# An antibody Fv against the C-terminal face of a bacterial acyltransferase

The surface this Fv covers lies toward the C-terminal end of a bacterial acyltransferase sequence, which may be one domain of the enzyme. Short strands and their neighbouring loops present valines, lysines and exposed backbone groups.

Target sequence: MNGALVMAEERIEIGSHCLISWNVGIADSDFHPLAPAQRIIDAHALAPFFKDRPPRPALRTAPVIISDNVWIGMNAIILKGVTIGENSVVAAGAVVTKSVPANVVVAGNPAVVTKQLDAS

Starting Fv: VH: QVQLQQSGPRLVRPSQTLSLTCAISGDSITTSGEAWSWIRQSPSRGLEWLGRTTYFDSLTNDYAVSVKSRITVNPDTSRNQFTLQLNSVTPEDTALYYCARGIYPGVAYYFDYWGQGTLVTVSS VL: QSALTQPASVSGSPGQSITISCTGTSSVIGYLDSLSWYQQHPDKAPKVLLYDVNERPSGVSSRFSGSKSGNTASLTISGLQAEDQADYHCSSPTGSSNSVFGGGTKLTVL

The predicted pose of the binder on its target:
């Protein structure tokens, strides 16, 4: 993986024959709670200058699966719980928030299907 | 208003080719990001997606694995229609056949307009 | 073997709320955020009720709502009415380009 950042809290699977370009981010967690009160607690848990830091709140995680023969363009971001179907292409700079079917190109933020590929 | 009108024979003999046509009005088969599918329904298997033709910058086809060796979906842009051809049919291909439009709001499509259905019987 | 499992039938009385489940197996588990629901009256084509789990197309009553927990999506019908008596199908994309349907659920209004 050419300068890609893979941050696994639960599970990230990458299939065979994948091309993952520069500065791709793949993460299977939210890293922080979505609820505002829980985020304040998490900030205190992580602050190195506080005494008696609380335990971190539970993280939301969901596995990421990159199927075979997937091409992920530079600067793309793959979020938690996403499966990218076989032969699909994630365009450069795309932010993938939902699972992608096989044999398509997705682009944009949030990523949407922009082309269907011929599987043959 | 989008409408899908089906036509084709209702009786086909075993080993022959099942052929159905879906005519589109109120939309174009070349509208970007739309998929045009054939789906069949039988008591034993329920609803079963068979295949589609999709347009983005060209027409591409995908077929269900269970029928991939026997199926062709043929778009006809000049007549604004698409056909199903299913070769070498057996009595197990007896079903109510639908055409349907798939629409992509994001990364997946759902079927928002359906044809009226054609009951095809495969029998000697 | 359907990749989406639905109960064969459910029943309810007018005015009640009922829930129909759709449980995915391995080939659809990552795709359940894209699940759709269809209503089918006898001798009619299916009609879309929901897409992307809980999104209603224009013209679909707010009595129909959707949710997902784990590998199970649910269709909820509140304020049950006689005309809700129909078959209900869930559908999902797969990782191999196919669309798959559940076996369908017959709803009987008592």
């Amino acid at each position: 993986m050419n300068g890609a950042l893979v941050m696994a809290e639960e599970r990230i699977e990458i299939g065979s024959h994948c091309l993952i370009s520069w500065n791709v981010g793949i993460a299977d967690s939210d890293f922080h709670p979505l609820a505002p009160a829980q985020r304040i607690i998490d900030a205190h848990a992580l602050a190195p200058f506080f005494k008696d830091r609380p335990p971190r709140p539970a993280l939301r995680t969901a596995p990421v699966i990159i199927s075979d023969n997937v091409w992920i363009g530079m600067n793309a971001i793959i979020l938690k719980g996403v499966t990218i179907g076989e032969n699909s292409v994630v365009a450069a700079g795309a932010v993938v928030t939902k699972s992608v079917p096989a044999n398509v190109v997705v682009a944009g933020n949030p990523a949407v299907v922009t082309k269907q590929l011929d599987a043959s | 208003q989008v409408q899908l009108q089906q036509s084709g024979p209702r009786l086909v003999r075993p080993s022959q080719t099942l052929s159905l046509t879906c005519a589109i009005s109120g939309d174009s088969i070349t509208t970007s990001g739309e998929a045009w599918s054939w789906i069949r329904q039988s008591p034993s298997r329920g609803l079963e997606w068979l295949g589609r033709t999709t347009y983005f910058d060209s027409l591409t086809n995908d077929y269900a694995v269970s029928v991939k060796s026997r199926i062709t979906v043929n778009p006809d842009t000049s007549r604004n229609q698409f056909t199903l051809q299913l070769n070498s049919v057996t009595p197990e291909d007896t079903a109510l056949y639908y055409c349907a439009r798939g629409i992509y709001p994001g990364v997946a499509y759902y079927f928002d307009y359906w044809g009226q259905g054609t009951l095809v019987t495969v029998s000697s | 073997q359907s990749a989406l499992t639905q109960p064969a039938s459910v029943s309810g009385s007018p005015g009640q709320s009922i829930t129909i489940s759709c449980t995915g197996t391995s080939s659809v588990i990552g795709y359940l955020d894209s699940l759709s629901w269809y209503q089918q009256h006898p001798d009619k084509a299916p009609k879309v009720l929901l897409y992307d789990v809980n999104e209603r197309p224009s013209g679909v009553s707010s009595r129909f709502s959707g949710s997902k927990s784990g590998n199970t999506a649910s269709l909820t019908i509140s304020g049950l009415q006689a005309e809700d008596q129909a078959d209900y199908h869930c559908s999902s994309p797969t990782g191999s380009s196919n669309s798959v349907f559940g076996g369908g659920t017959k709803l009987t209004v008592l």

All structures and outcomes here are computed predictions, and none comes from an assay. Numbering is sequential along each chain rather than by an antibody scheme. Binder residues are marked VH or VL, and unmarked residues belong to the target.

At the start, VH F56 in CDR-H2 lies along the target strand from V113 to Q116, and VH G106 in CDR-H3 makes a backbone-to-backbone hydrogen bond with V113. The light chain covers the loops around T83, S99 and N103. Two aspartates, VH D57 and VL D52, pair with K115 and K98 respectively.

## The V113 to Q116 strand and its surroundings

The first design combines VH S32R in CDR-H1 with VL G30A in CDR-L1. The serine has no lasting contact with the target, while the glycine backbone hydrogen-bonds to S99. With both substitutions in place, binding is expected to increase relative to the starting design, and both are carried forward.

VH R32 now hydrogen-bonds to the backbone of T114, and VL A30 keeps the bond to S99. Arginine's longer reach may help, as may alanine's restriction of a flexible loop, but their contributions cannot be separated.

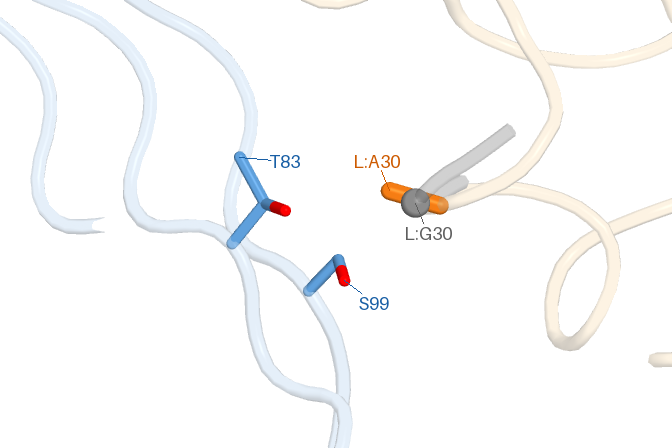
VL G30A beside target T83 and S99, with the old side chain gray, the new one orange and target residues blue. Here and below, any dashes link polar atoms that lie close in one sampled model; the discussion ignores those that don't recur across predictions.

The next design makes VH R52L, D57Y and G106L. Beforehand, the arginine only grazes Q116, the aspartate forms a salt bridge with K115, and the glycine bonds to the V113 backbone. This mutant is predicted to bind less avidly than the best design so far and is set aside.

VH L52 rests against Q116 and VH Y57 against K115, while VH L106 keeps the backbone bond and meets K98, P110 and V112. VH T60 gains a hydrogen bond to the Q116 backbone. However, the salt bridge goes, as do hydrogen bonds from VH R32 to T114, VH D62 to Q116 and VL S97 to A102. The added packing apparently fails to repay the polar losses.

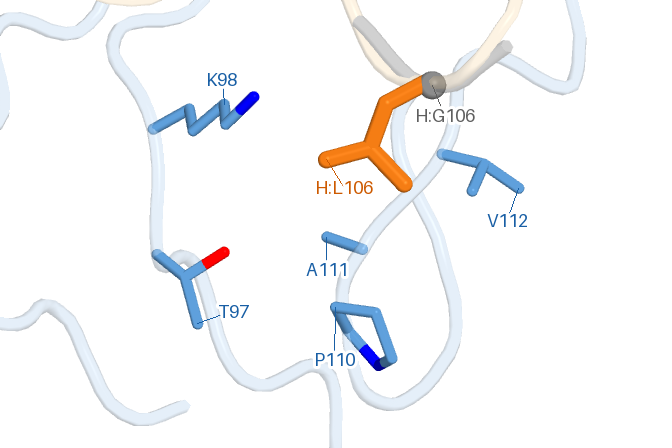
VH G106L with target T97, K98, P110, A111 and V112.

VH D57W and Y104W put tryptophans in place of the aspartate paired with K115 and the tyrosine resting on V113. In the prediction, the binder ends up binding far worse than the best design so far, and neither substitution is kept.

The variant cannot be placed reliably on the target, so its contacts are unknown. Removing the charge opposite K115 and crowding the strand with large rings are both plausible causes.

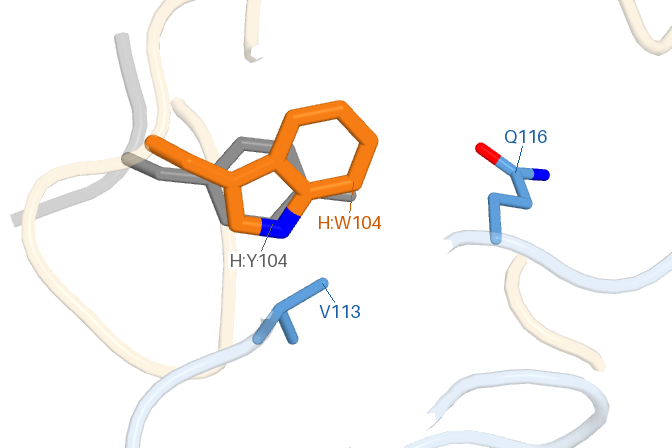
VH Y104W with target V113 and Q116.

## CDR-H3, the light-chain loops and the rim

VH P105K changes a CDR-H3 proline that has no stable contact with the target. The predicted call is enhanced binding over the best design so far, and the lysine is carried forward.

The lysine makes no stable contact either, but other parts of the interface shift. VH R52 and the VH T60 backbone gain hydrogen bonds to Q116, and VH D62 switches its bond from Q116 to N103. VH F56 leaves Q116, and VL S97 loses its bond to A102. The benefit seems indirect: removing proline's backbone constraint may let the Fv settle differently.

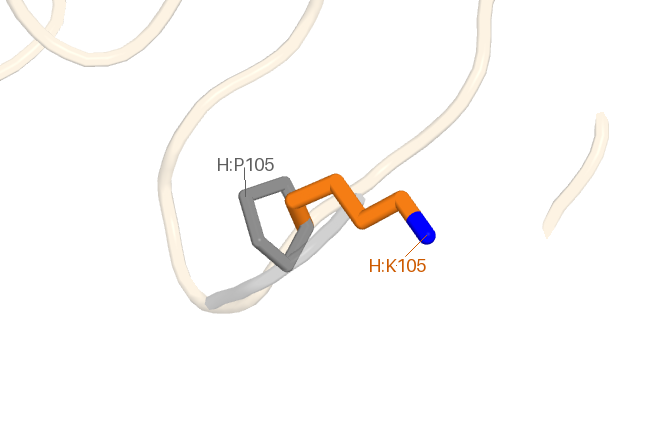
VH P105K, with no target residue near enough to draw.

Consider VH N61R, VH Y109L and VL Y31F together. In the current pose, the asparagine backbone bonds to D118 and the A119 backbone, and VH Y109 has no regular target partner. VL Y31 lies against T83, S99 and V100 and hydrogen-bonds to the backbones of G85 and V100. Relative to the best design so far, predicted affinity is raised, and all three substitutions are kept.

VH R61 preserves the backbone bonds, and VH L109 still has no regular partner. VL F31 retains the ring packing without the hydroxyl's bonds, which suggests that the ring is what this patch needs. No new contact explains the gain, and no single substitution can take the credit.

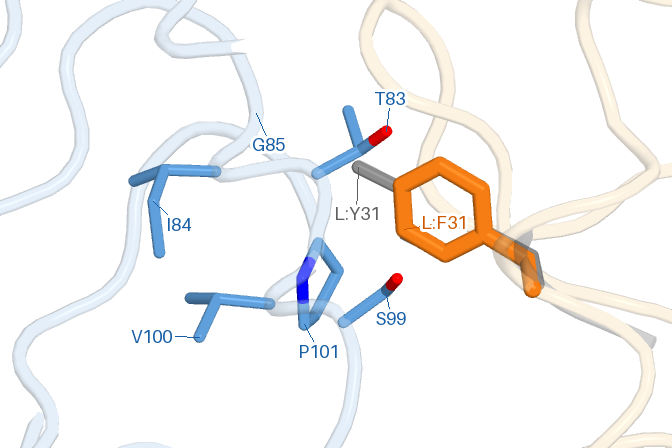
VL Y31F among target T83, I84, G85, S99, V100 and P101.

VL D52Q and T94F replace the CDR-L2 aspartate paired with K98 and a CDR-L3 threonine that brushes P101 and A102. Once these are made, binding is expected to stay level with the best design so far, which remains unchanged.

The glutamine holds no target residue, and the phenylalanine only skims A102. VL D33 takes over the salt bridge to K98, which may cushion the loss of the original pair.

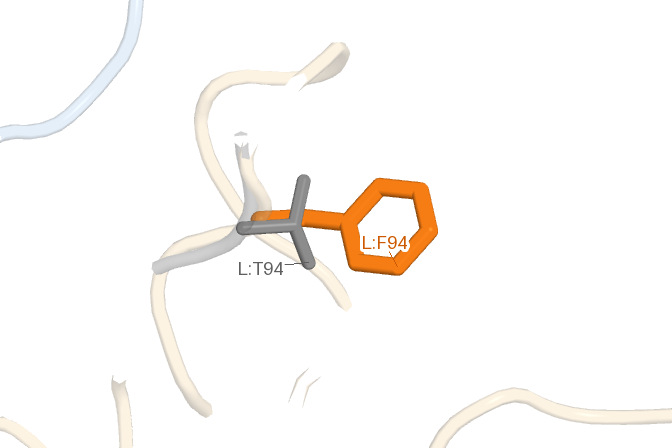
VL T94F, with no target residue within drawing range.

Another design combines VH R32N, E34Y and K105P, the last restoring the starting proline. By now the arginine touches T114 only lightly, and neither the glutamate nor the lysine has a persistent contact. By prediction, this mutant should bind less avidly than the best design so far, and it is dropped.

None of the new residues engages the target steadily, so contacts explain little. The result agrees with the earlier preference for lysine over proline at VH 105, although the CDR-H1 substitutions could also contribute.

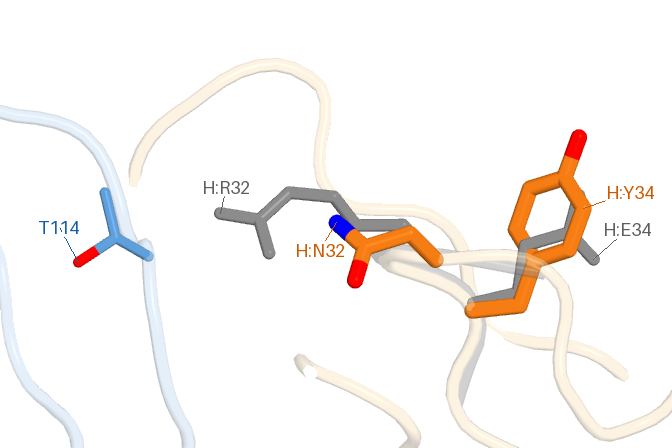
VH R32N and E34Y with target T114.

## The loop from K98 to P101

VH V107I adds one carbon to the CDR-H3 valine that leans on K98. The modelled binder ends up binding about as well as the best design so far, so valine stays.

Isoleucine sits against P101 and A111 instead. This region appears to accept either branched hydrophobic residue, with one set of nonpolar contacts standing in for another.

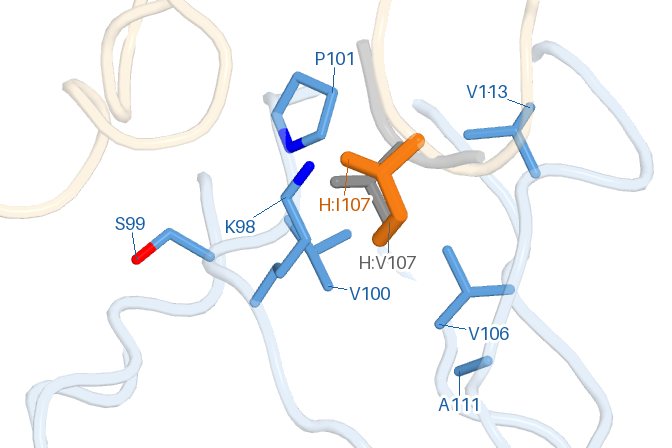
VH V107I with nearby target residues, including K98, P101 and A111.

VH V107E and VL F31I alter that same valine beside K98 and the ring covering T83, S99 and V100. The predicted call is greatly reduced binding compared with the best design so far, and both are discarded.

No trustworthy bound arrangement emerges. Glutamate might pair with a lysine, but here it could also pay to shed water near P101, A111 and the target's valines. Isoleucine, meanwhile, lacks phenylalanine's broad, flat face. Either substitution or both could be responsible.

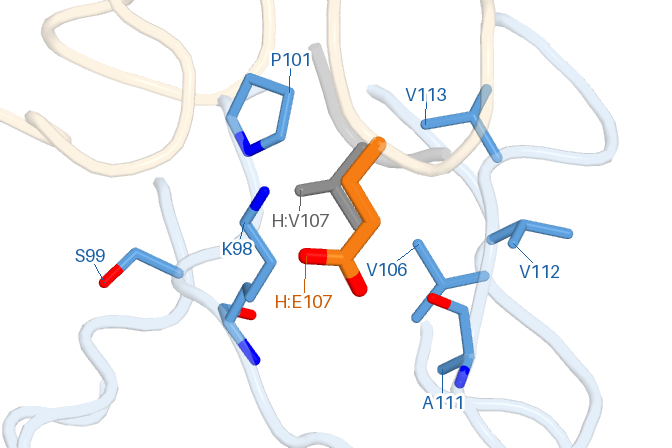
VH V107E laid onto the earlier design's pose, with target residues including K98, P101, A111 and V113.

## CDR-H2 and the target's tail

Take VH F56Y with VL N98I. The phenylalanine lies across V113, T114 and K115, while the CDR-L3 asparagine has no consistent contact. Computed affinity is neither raised nor lowered relative to the best design so far, and the pair is not adopted.

VH Y56 only grazes K115 and Q116, and VL I98 brushes A102. VH T54 and VH T60 lose hydrogen bonds to Q116. In exchange, VH R52 bonds to the L117 backbone, and VH R61 gains packing and a backbone bond with S120. Contacts farther along the tail may offset those lost on the strand.

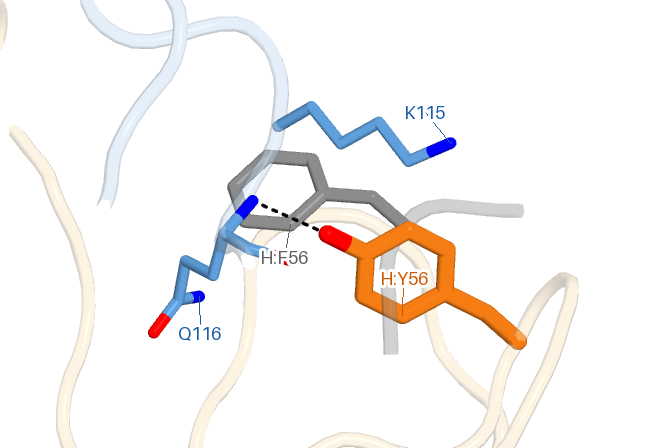
VH F56Y with target K115 and Q116, the old binder laid onto the new pose.

VH R52N, VL S34E and VL D52W change an arginine resting on Q116, a serine without a steady partner and the aspartate paired with K98. For this variant, binding is expected to stay level with the best design so far, and none of the three is retained.

VH N52 hydrogen-bonds to Q116, VL E34 contacts S99 and bonds to its backbone, and VL W52 lies against K98. VL D33 again supplies the salt bridge, while VH V107 moves from K98 to V112 and V113. These look like roughly even trades.

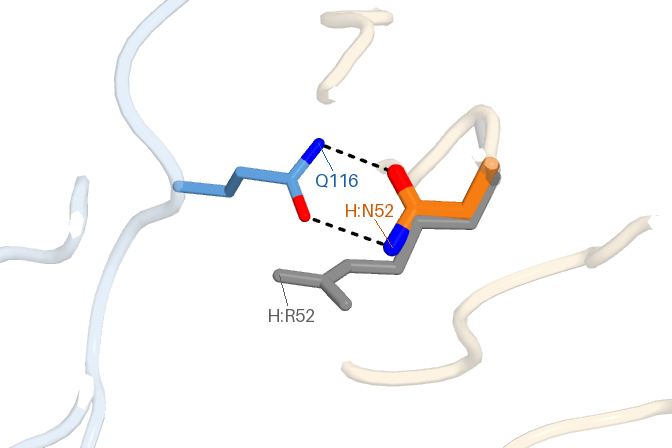
VH R52N beside target Q116.

VH R61K exchanges one positive side chain for another where the binder backbone bonds to D118 and A119. The mutant is predicted to bind much as the best design so far does, and arginine stays.

Lysine keeps those bonds, as might be expected of contacts that do not use the side chain. Elsewhere, the salt bridge from VL D52 to K98 disappears without an evident cost.

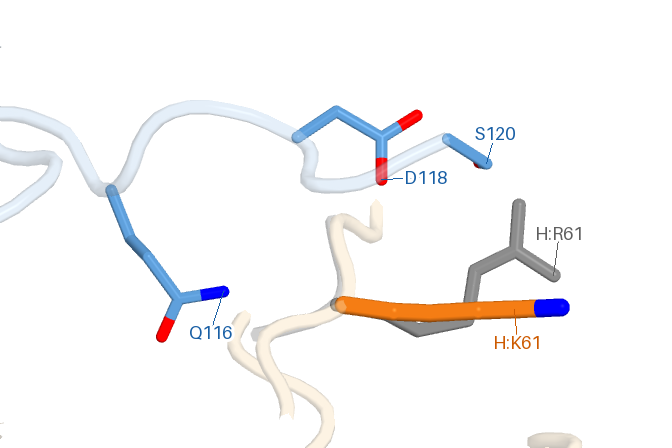
VH R61K with target Q116, D118 and S120.

## CDR-H3 between V113 and K98

VH Y104I replaces the aromatic ring on V113 with a branched aliphatic group. In the prediction, the binder ends up binding about as well as the best design so far, and tyrosine is retained.

Isoleucine also packs against V113, suggesting that nonpolar contact is sufficient here. The VL D52 salt bridge is again lost without a clear penalty.

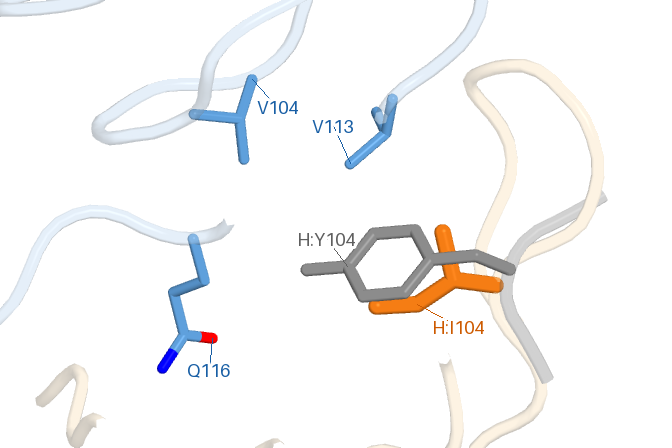
VH Y104I with target V104, V113 and Q116.

VH V107K puts lysine in place of the valine that leans on K98. The predicted call is reduced binding relative to the best design so far, so valine remains.

The new lysine still lies against K98 but brings a like charge close to it, and the VL D52 salt bridge is lost. Other designs lose that bridge harmlessly, so repulsion or the cost of placing a charge in nonpolar surroundings is the likelier cause.

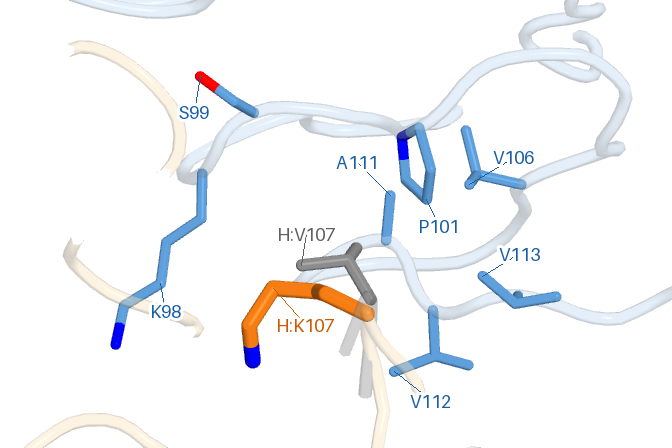
VH V107K with target residues including K98, P101, A111 and V113.

## The whole interface

The best design overall carries VH S32R, N61R, P105K and Y109L with VL G30A and Y31F. It is predicted to bind far better than the starting Fv, with moderate confidence in the modelled interface.

Final Fv: VH: QVQLQQSGPRLVRPSQTLSLTCAISGDSITTRGEAWSWIRQSPSRGLEWLGRTTYFDSLTRDYAVSVKSRITVNPDTSRNQFTLQLNSVTPEDTALYYCARGIYKGVALYFDYWGQGTLVTVSS VL: QSALTQPASVSGSPGQSITISCTGTSSVIAFLDSLSWYQQHPDKAPKVLLYDVNERPSGVSSRFSGSKSGNTASLTISGLQAEDQADYHCSSPTGSSNSVFGGGTKLTVL

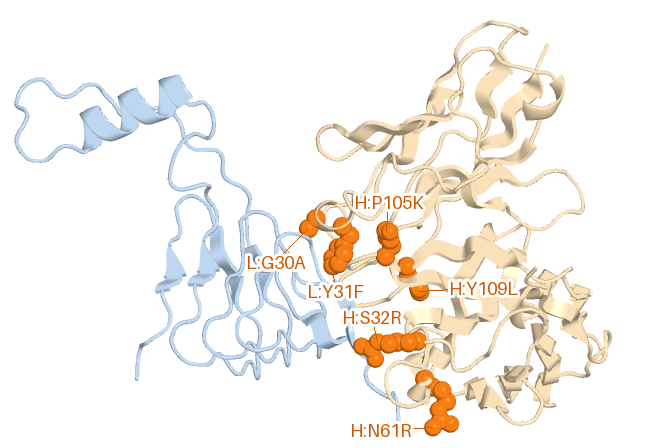
The final complex, with the target pale blue, the binder pale orange and side chains that differ from the start as orange spheres.

The predictions favor a binder that meets this target's exposed backbone with its own: VH G106 with V113, VH R61 with A119, and VL G95 with E86. Polar residues support this frame, with VH T54 and VH T60 bonding to Q116 and VH D62 to N103.

For packing, they favor an aromatic ring at VL 31 over T83, S99 and V100, and phenylalanine at VH 56 along the strand, though tyrosine is tolerated there in one combination. VH 104 accepts tyrosine or isoleucine, VH 107 valine or isoleucine, and VH 61 arginine or lysine. An acidic partner for K98 is common, but the one at VL 52 appears dispensable.

The clearest things to avoid are lysine at VH 107 and proline at VH 105. Combined substitutions also argue, less directly, against glutamate at VH 107 together with loss of the VL 31 ring, and against replacing VH D57 with an aromatic residue while adding bulk at VH 104 or VH 106.